User: The target is a type II toxin-antitoxin system HicB family antitoxin from an unclassified Mesorhizobium.

Target sequence: MMDKTAIRLVVFKDGDHYIAQALEVDIAAQGDTPEEASRRLGIALNAEARDAKAEGRNLLDLGPAPETVRVLYEDRVVSREQKMVA

Starting minibinder: MSEEEKILEKLKKLFEKKFKKAVKKAKDEEDLIIMLSRARRDFRKRRGKLSADNNLKKRLNELFYELHRIVLKKFEKRKKEEEK

The predicted pose of the binder on its target:
Amino acid sequence: MMDKTAIRLVVFKDGDHYIAQALEVDIAAQGDTPEEASRRLGIALNAEARDAKAEGRNLLDLGPAPETVRVLYEDRVVSREQKMVA
Amino acid sequence: MSEEEKILEKLKKLFEKKFKKAVKKAKDEEDLIIMLSRARRDFRKRRGKLSADNNLKKRLNELFYELHRIVLKKFEKRKKEEEK
């Protein structure tokens, strides 16, 4: 049985910087460009996935992004993508 | 000050200390991002233990984003000073 989880990634503009946020797990990163924020989010997401696996935890135990964060920035989304994690 | 403000101040000081150490110890950007990810996990655990309404949780998230941005800027400054 394949135990992969699809995690949606969105990037928001927030003033003079960008926030990249995973939706299914509350992991985020920031940068001066959307690409920088997304790259840093990828690093953070990979690190959290590695830690969860090493500790015998489900990555999703972190819980989802707060809905208030998504609603606050809904009109400022500049990119969306998806990442599969084991 | 209110109990909520005491909580915000306590967590602000705790994470300012953690982030200050991360900026000094990180070897490169990837190392810093990993350290900050682990600090964010600790922050989520502490936030989750609070019997707090959505407003306090929102304020705590905003505090963390602010501190996270500040530390990334400080690290960029450190790396510029280390070049050459």

Advisor: All structures and binding effects discussed here are computed predictions, not experimental measurements.

User: Binder Ile33 rests against target Arg40, Ile43 and Ala44. Does Ile33→Ser outperform the starting design?

Advisor: No, it is predicted to underperform. Serine only grazes target Ile43, probably leaving this patch short of nonpolar cover. The starting design remains the baseline.

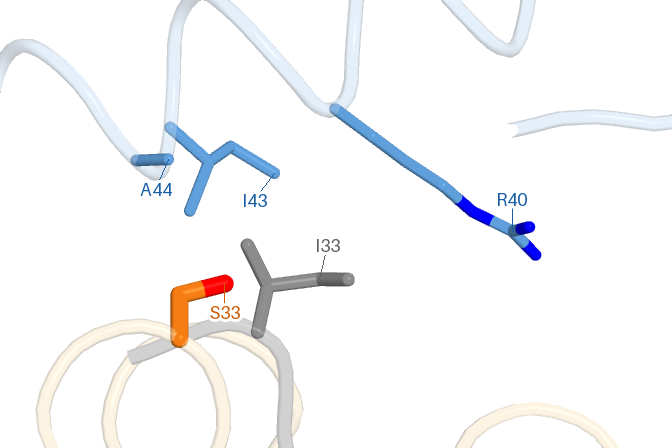
Ile33→Ser beside target Arg40, Ile43 and Ala44, with the old side chain gray, the new orange and target residues blue. Throughout, dashed lines are the polar contacts of just the one model drawn; some don't hold up in repeat predictions, and the text doesn't count them.

User: Binder Arg38 and Arg40 form salt bridges with target Asp51 and Asp26, respectively. Is Arg38→Tyr with Arg40→Phe a poorer binder?

Advisor: No, it is a better predicted binder and becomes the baseline. Tyr38 hydrogen-bonds to target Asp51, while Phe40 lies against target Asp26, Ile27 and Ala28. Burying a ring may help, but neither substitution can be credited alone.

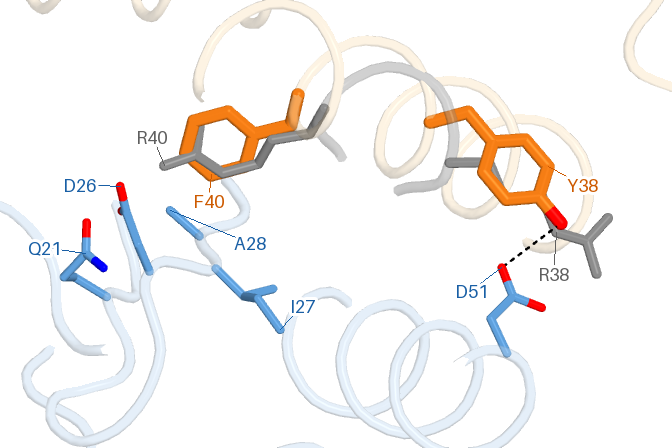
Arg38→Tyr and Arg40→Phe with target Asp26, Ile27, Ala28 and Asp51.

User: Binder Leu72 touches target Gln30. Does Leu72→Phe leave binding unchanged?

Advisor: No, predicted binding drops sharply. The ring meets target Arg40 instead, and binder Arg44 loses its salt bridge to target Glu48. The extra bulk may shift the fit, and leucine stays.

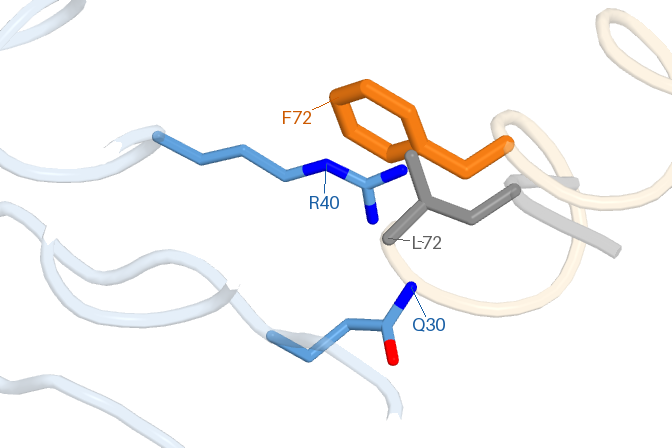
Leu72→Phe with target Gln30 and Arg40.

User: Binder Glu29 pairs with target Arg39 and Arg40, close to the like-charged target Glu36. Does Glu29→Gln tighten or loosen the modelled complex?

Advisor: It loosens it greatly, so glutamate stays. Glutamine merely brushes target Arg39, suggesting that, in this design, the salt bridges outweigh the nearby repulsion.

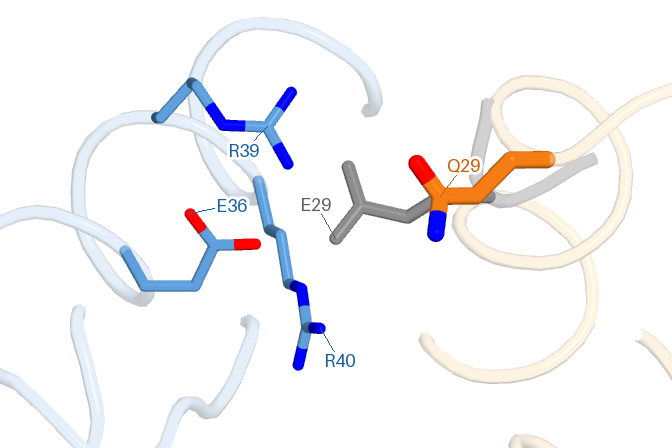
Glu29→Gln with target Glu36, Arg39 and Arg40.

User: Binder Arg41 bridges to target Glu48 and Asp51. How would Arg41→Lys together with Glu29→Gln change the interaction?

Advisor: It is expected to weaken it greatly, and the baseline stands. No reliable arrangement of the complex emerges, so contacts cannot explain the result.

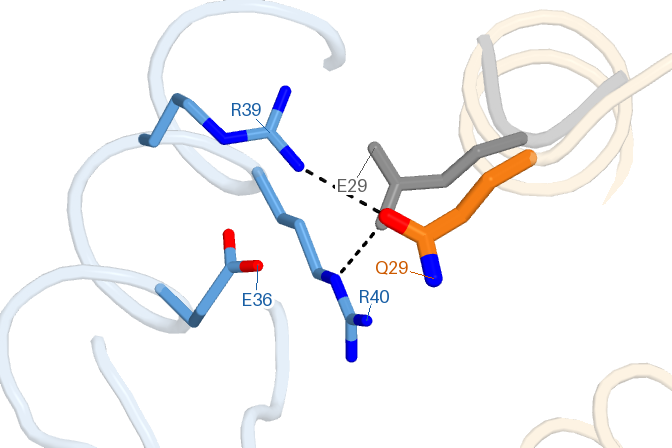
Glu29→Gln in the paired design, with target Glu36, Arg39 and Arg40.

User: Binder His68 touches and hydrogen-bonds to target Gln30. Does His68→Tyr outperform the baseline?

Advisor: Yes, it does in the prediction, and it is carried forward. Tyrosine gives up the hydrogen bond but covers target Ala29 as well as Gln30. A broader ring probably suits this strand.

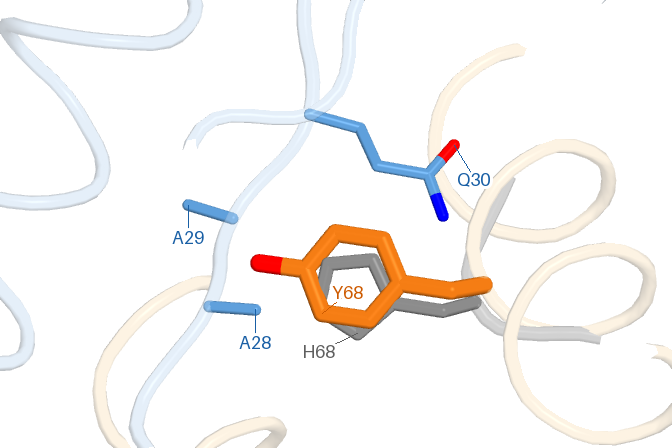
His68→Tyr with target Ala28, Ala29 and Gln30.

User: Binder Tyr65 contacts target Ile19 and Leu72 and hydrogen-bonds to target Gln21 and Gln30. Is Tyr65→Lys a poorer binder?

Advisor: Yes, it is predicted to be poorer, so tyrosine stays. Lysine gains a salt bridge to target Asp14 but loses target Gln21 and Leu72. The charge pair apparently cannot replace aromatic packing.

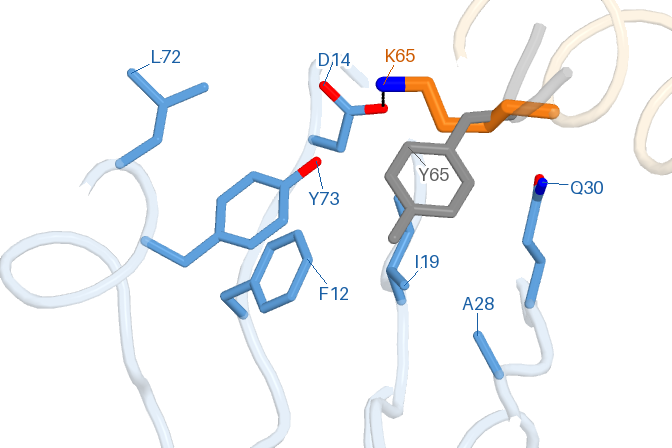
Tyr65→Lys with target Asp14, Ile19, Gln30 and Leu72.

User: Binder Lys57 leans on target Thr68. Does Lys57→Arg leave binding unchanged?

Advisor: No, computed binding falls steeply, and lysine is kept. Arginine finds no lasting contact, and binder Arg47 leaves target Pro66. The wider side chain may fit poorly despite its matching charge.

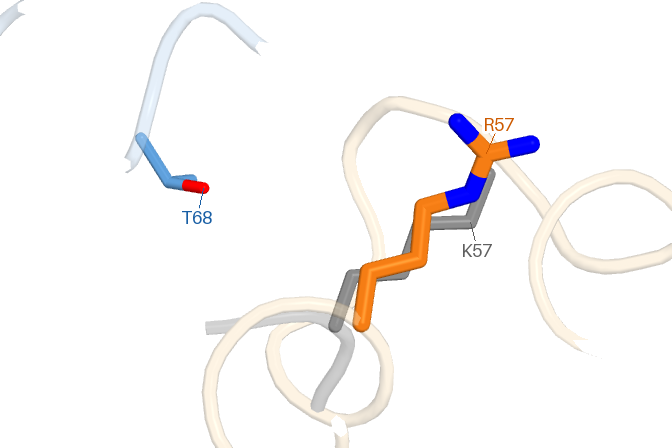
Lys57→Arg with target Thr68.

User: Binder Glu29 pairs with target Arg39 and Arg40, and binder Phe40 covers target Asp26 through Ala28. Does Glu29→Gln with Phe40→Tyr tighten or loosen the complex?

Advisor: Neither; modelled binding is about the same, and the baseline stands. Gln29 hydrogen-bonds to target Arg40, and Tyr40 to target Asp26. These bonds may offset the lost salt bridges, though the tyrosine's effect is not isolated.

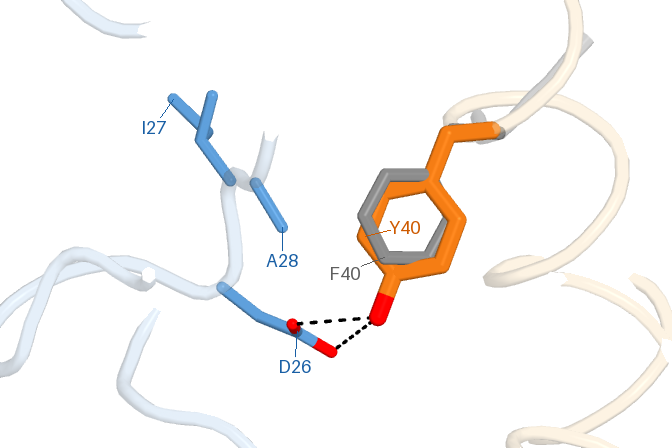
Phe40→Tyr with target Asp26, Ile27 and Ala28.

User: Binder Arg44 contacts target Asp26, Glu48 and Leu62, while binder Glu62 touches target Leu72. How would Arg44→Asn with Glu62→Val change the interaction?

Advisor: The prediction shows little change, and neither is adopted. Asn44 still hydrogen-bonds to target Asp26 and Val62 still touches target Leu72, which may be enough.

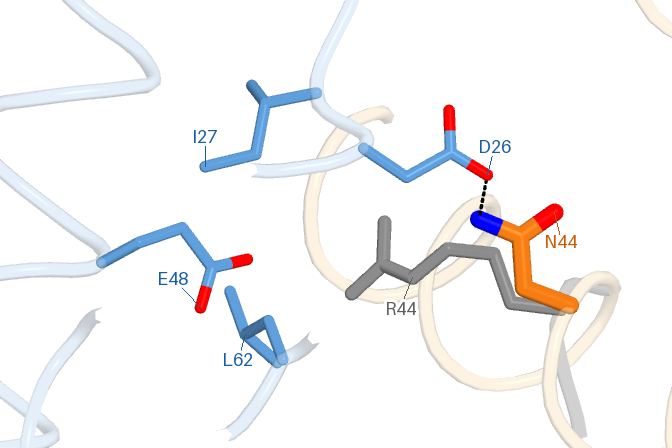
Arg44→Asn with target Asp26, Ile27, Glu48 and Leu62.

User: Binder Ser37 skims target Ala44 and Glu48, and binder Leu72 meets target Gln30. Does Ser37→His with Leu72→Phe outperform the baseline?

Advisor: No, it underperforms in the model and is dropped. His37 contacts target Ile27 and Ala44 and hydrogen-bonds to target Glu48, while Phe72 again moves to target Arg40. Phenylalanine, harmful alone, may be responsible; histidine's effect is unclear.

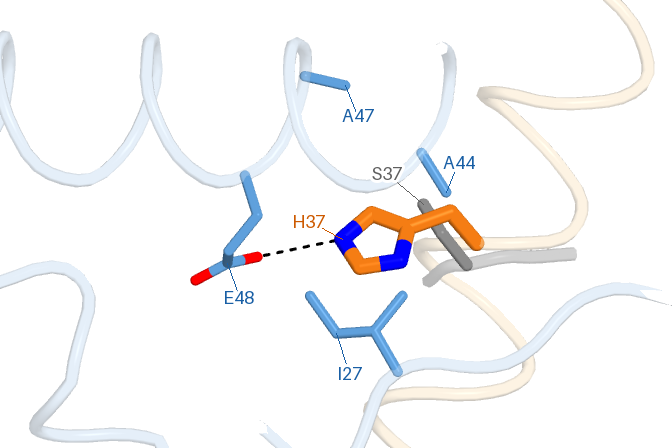
Ser37→His with target Ile27, Ala44, Ala47 and Glu48.

User: Binder Arg41 pairs with target Glu48 and Asp51. Is Arg41→Leu a poorer binder?

Advisor: Yes, a far poorer one by prediction, so arginine stays. Leucine holds no steady contact, probably because this acidic patch calls for a long, positive side chain.

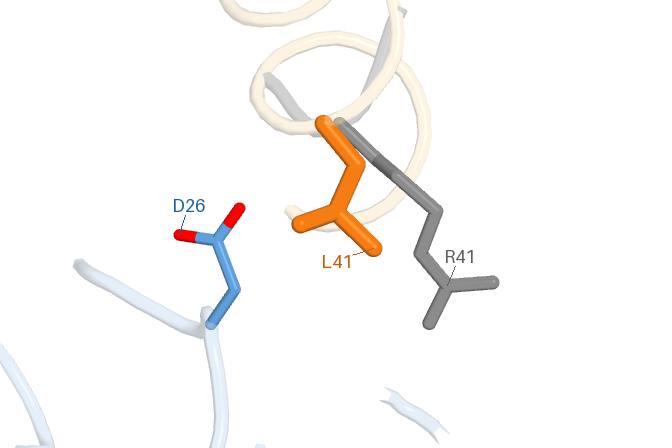
Arg41→Leu near target Asp26, with the old binder overlaid on the new pose.

User: Binder Asn61 hardly reaches target Thr68, Val69 and Leu72. Does Asn61→Tyr leave binding unchanged?

Advisor: No, predicted binding goes up, making this the baseline. Tyrosine settles against target Asp26, Pro66 and Val69 and hydrogen-bonds to that aspartate. It likely fills underused space while providing a polar partner.

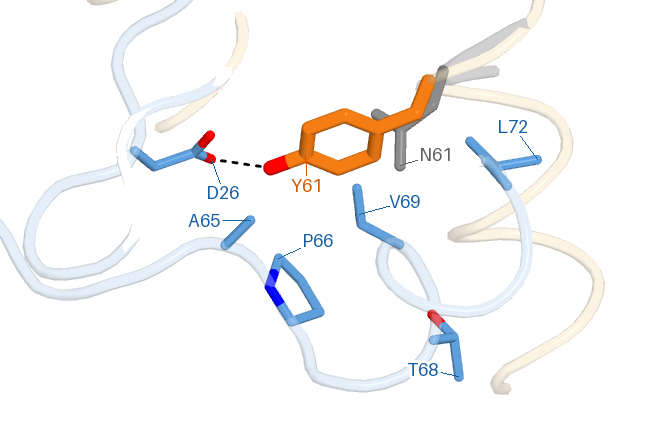
Asn61→Tyr with target Asp26, Pro66, Thr68, Val69 and Leu72.

User: Binder Ser2 has no stable target contact, and binder Tyr65 now meets target Phe12, Ile19, Gln21, Gln30 and Leu72. Does Ser2→Thr with Tyr65→Trp tighten or loosen the complex?

Advisor: Neither, according to the model, so the baseline holds. Thr2 stays uninvolved. Trp65 trades target Phe12, Gln21 and Leu72 for Ala28 and Ala29, apparently an even exchange.

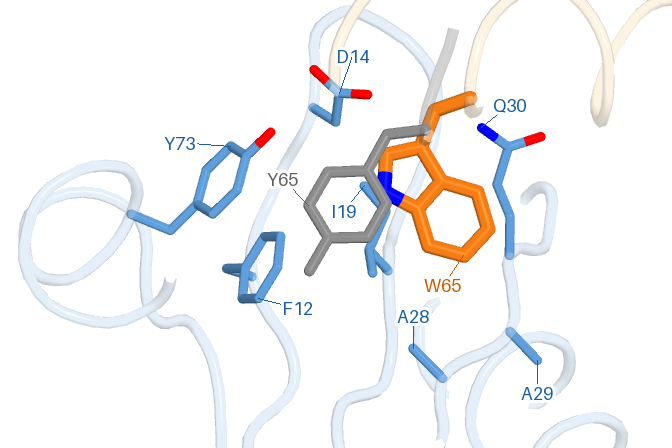
Tyr65→Trp with target Phe12, Ile19, Ala28, Ala29 and Gln30.

User: Binder Arg46 makes no persistent contact with the target. How would Arg46→Lys change the interaction?

Advisor: It is predicted to weaken it, and arginine remains. Lysine has no steady partner either. Binder Lys57 loses target Pro66, but the contacts offer no clear explanation.

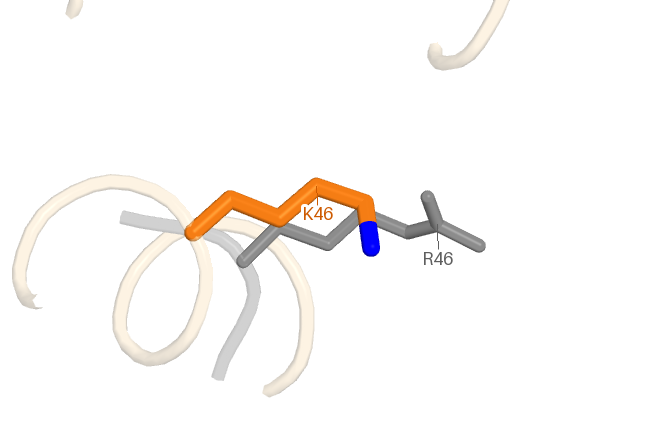
Arg46→Lys, with no target residue close enough to draw.

User: Binder Arg69 rests on target His17, while binder Lys80 has no regular target partner. Does Arg69→Ala with Lys80→Ala outperform the baseline?

Advisor: No, it is computed to underperform and is set aside. Ala69 still touches target His17, so the contacts do not reveal why, or which substitution matters.

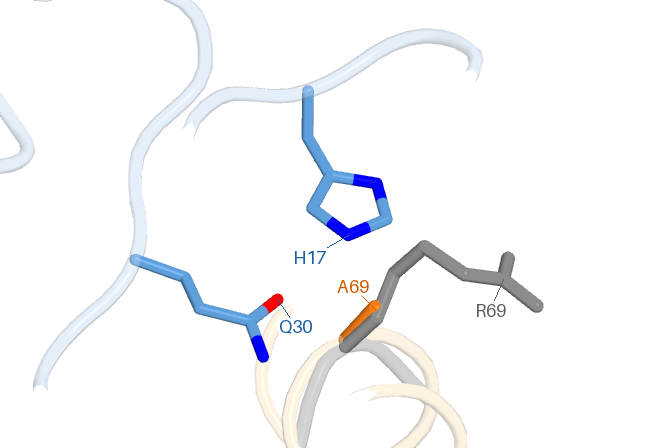
Arg69→Ala with target His17 and Gln30.

User: Binder Leu72 still touches target Gln30. Is Leu72→Phe alone a poorer binder than the present baseline?

Advisor: Yes, it is poorer in the prediction, so leucine stays. The ring again turns to target Arg40, and binder Tyr65 loses its backbone hydrogen bond to target Gln30, consistent with bulk disturbing the fit.

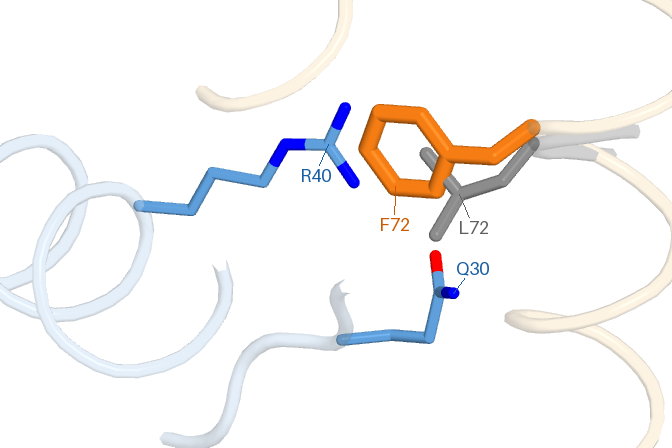
Leu72→Phe with target Gln30 and Arg40.

User: Binder Tyr65 contacts target Phe12, Ile19, Gln21, Gln30 and Leu72. Does Tyr65→Trp by itself leave binding unchanged?

Advisor: Yes, predicted binding is essentially unchanged, and tyrosine is retained. Tryptophan covers target Ile19 and Ala28 through Gln30 without bonding to Gln21, suggesting that a large ring matters more than that hydrogen bond.

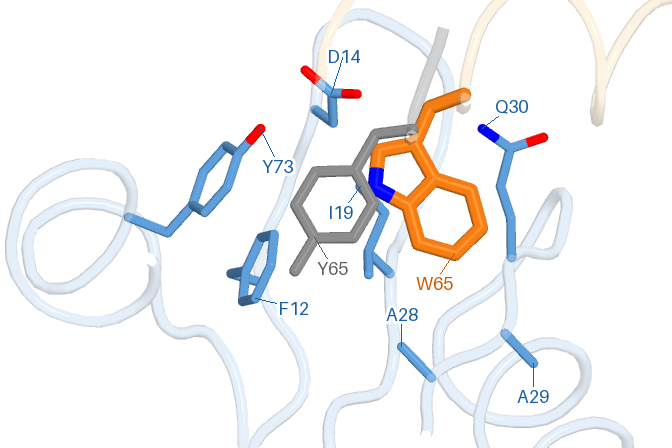
Tyr65→Trp with target Phe12, Ile19, Ala28, Ala29 and Gln30.

User: Binder Glu29 bridges to target Arg39 and Arg40, near target Glu36. Does Glu29→Lys tighten or loosen the complex?

Advisor: It greatly loosens the modelled complex, so glutamate stays. Both salt bridges vanish and lysine sits near target Arg40, probably replacing attraction with repulsion.

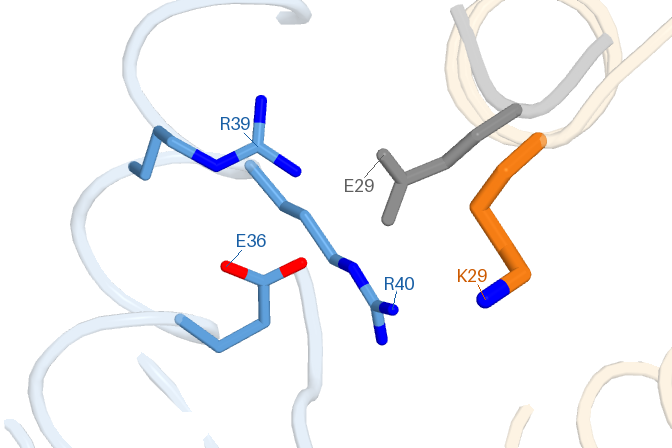
Glu29→Lys with target Glu36, Arg39 and Arg40.

User: Which design is best overall?

Advisor: The one carrying Arg38→Tyr, Arg40→Phe, His68→Tyr and Asn61→Tyr. It is predicted to bind far better than the start, through a confidently modelled interface.

Final sequence: MSEEEKILEKLKKLFEKKFKKAVKKAKDEEDLIIMLSYAFRDFRKRRGKLSADNNLKKRLYELFYELYRIVLKKFEKRKKEEEK

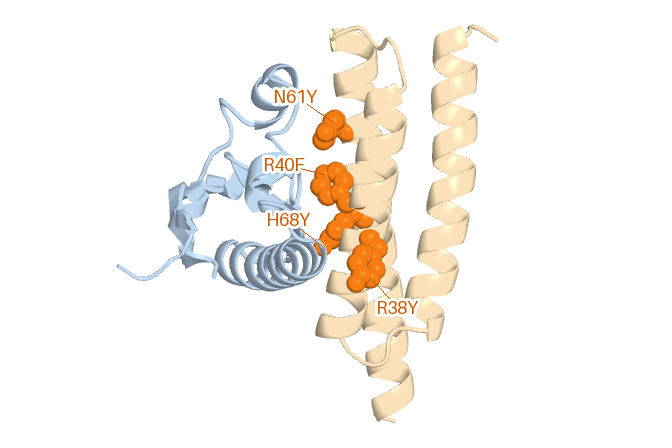
The final complex, with the target pale blue, the binder pale orange and side chains that differ from the start as orange spheres.

User: What does this target want from a binder?

Advisor: The predictions favor matched charges and close packing along the binder's second and third helices. Binder Glu29 faces target Arg39 and Arg40, binder Arg41 faces target Glu48 and Asp51, and between them the nonpolar binder Ile33 covers target Ile43 and Ala44.

They also favor aromatic rings on the binder: Tyr61 by target Asp26 and Pro66, Tyr68 over target Ala29 and Gln30, and tyrosine or tryptophan at 65 against target Ile19. Binder Tyr38 and Phe40 are supported as a pair.

On the binder, they argue against reversing the charge at 29 or neutralizing it alone, and against serine at 33, leucine at 41, lysine at 65 and phenylalanine at 72. Even the charge-preserving Lys57→Arg and Arg46→Lys reduce predicted binding, so similar chemistry does not guarantee a harmless substitution.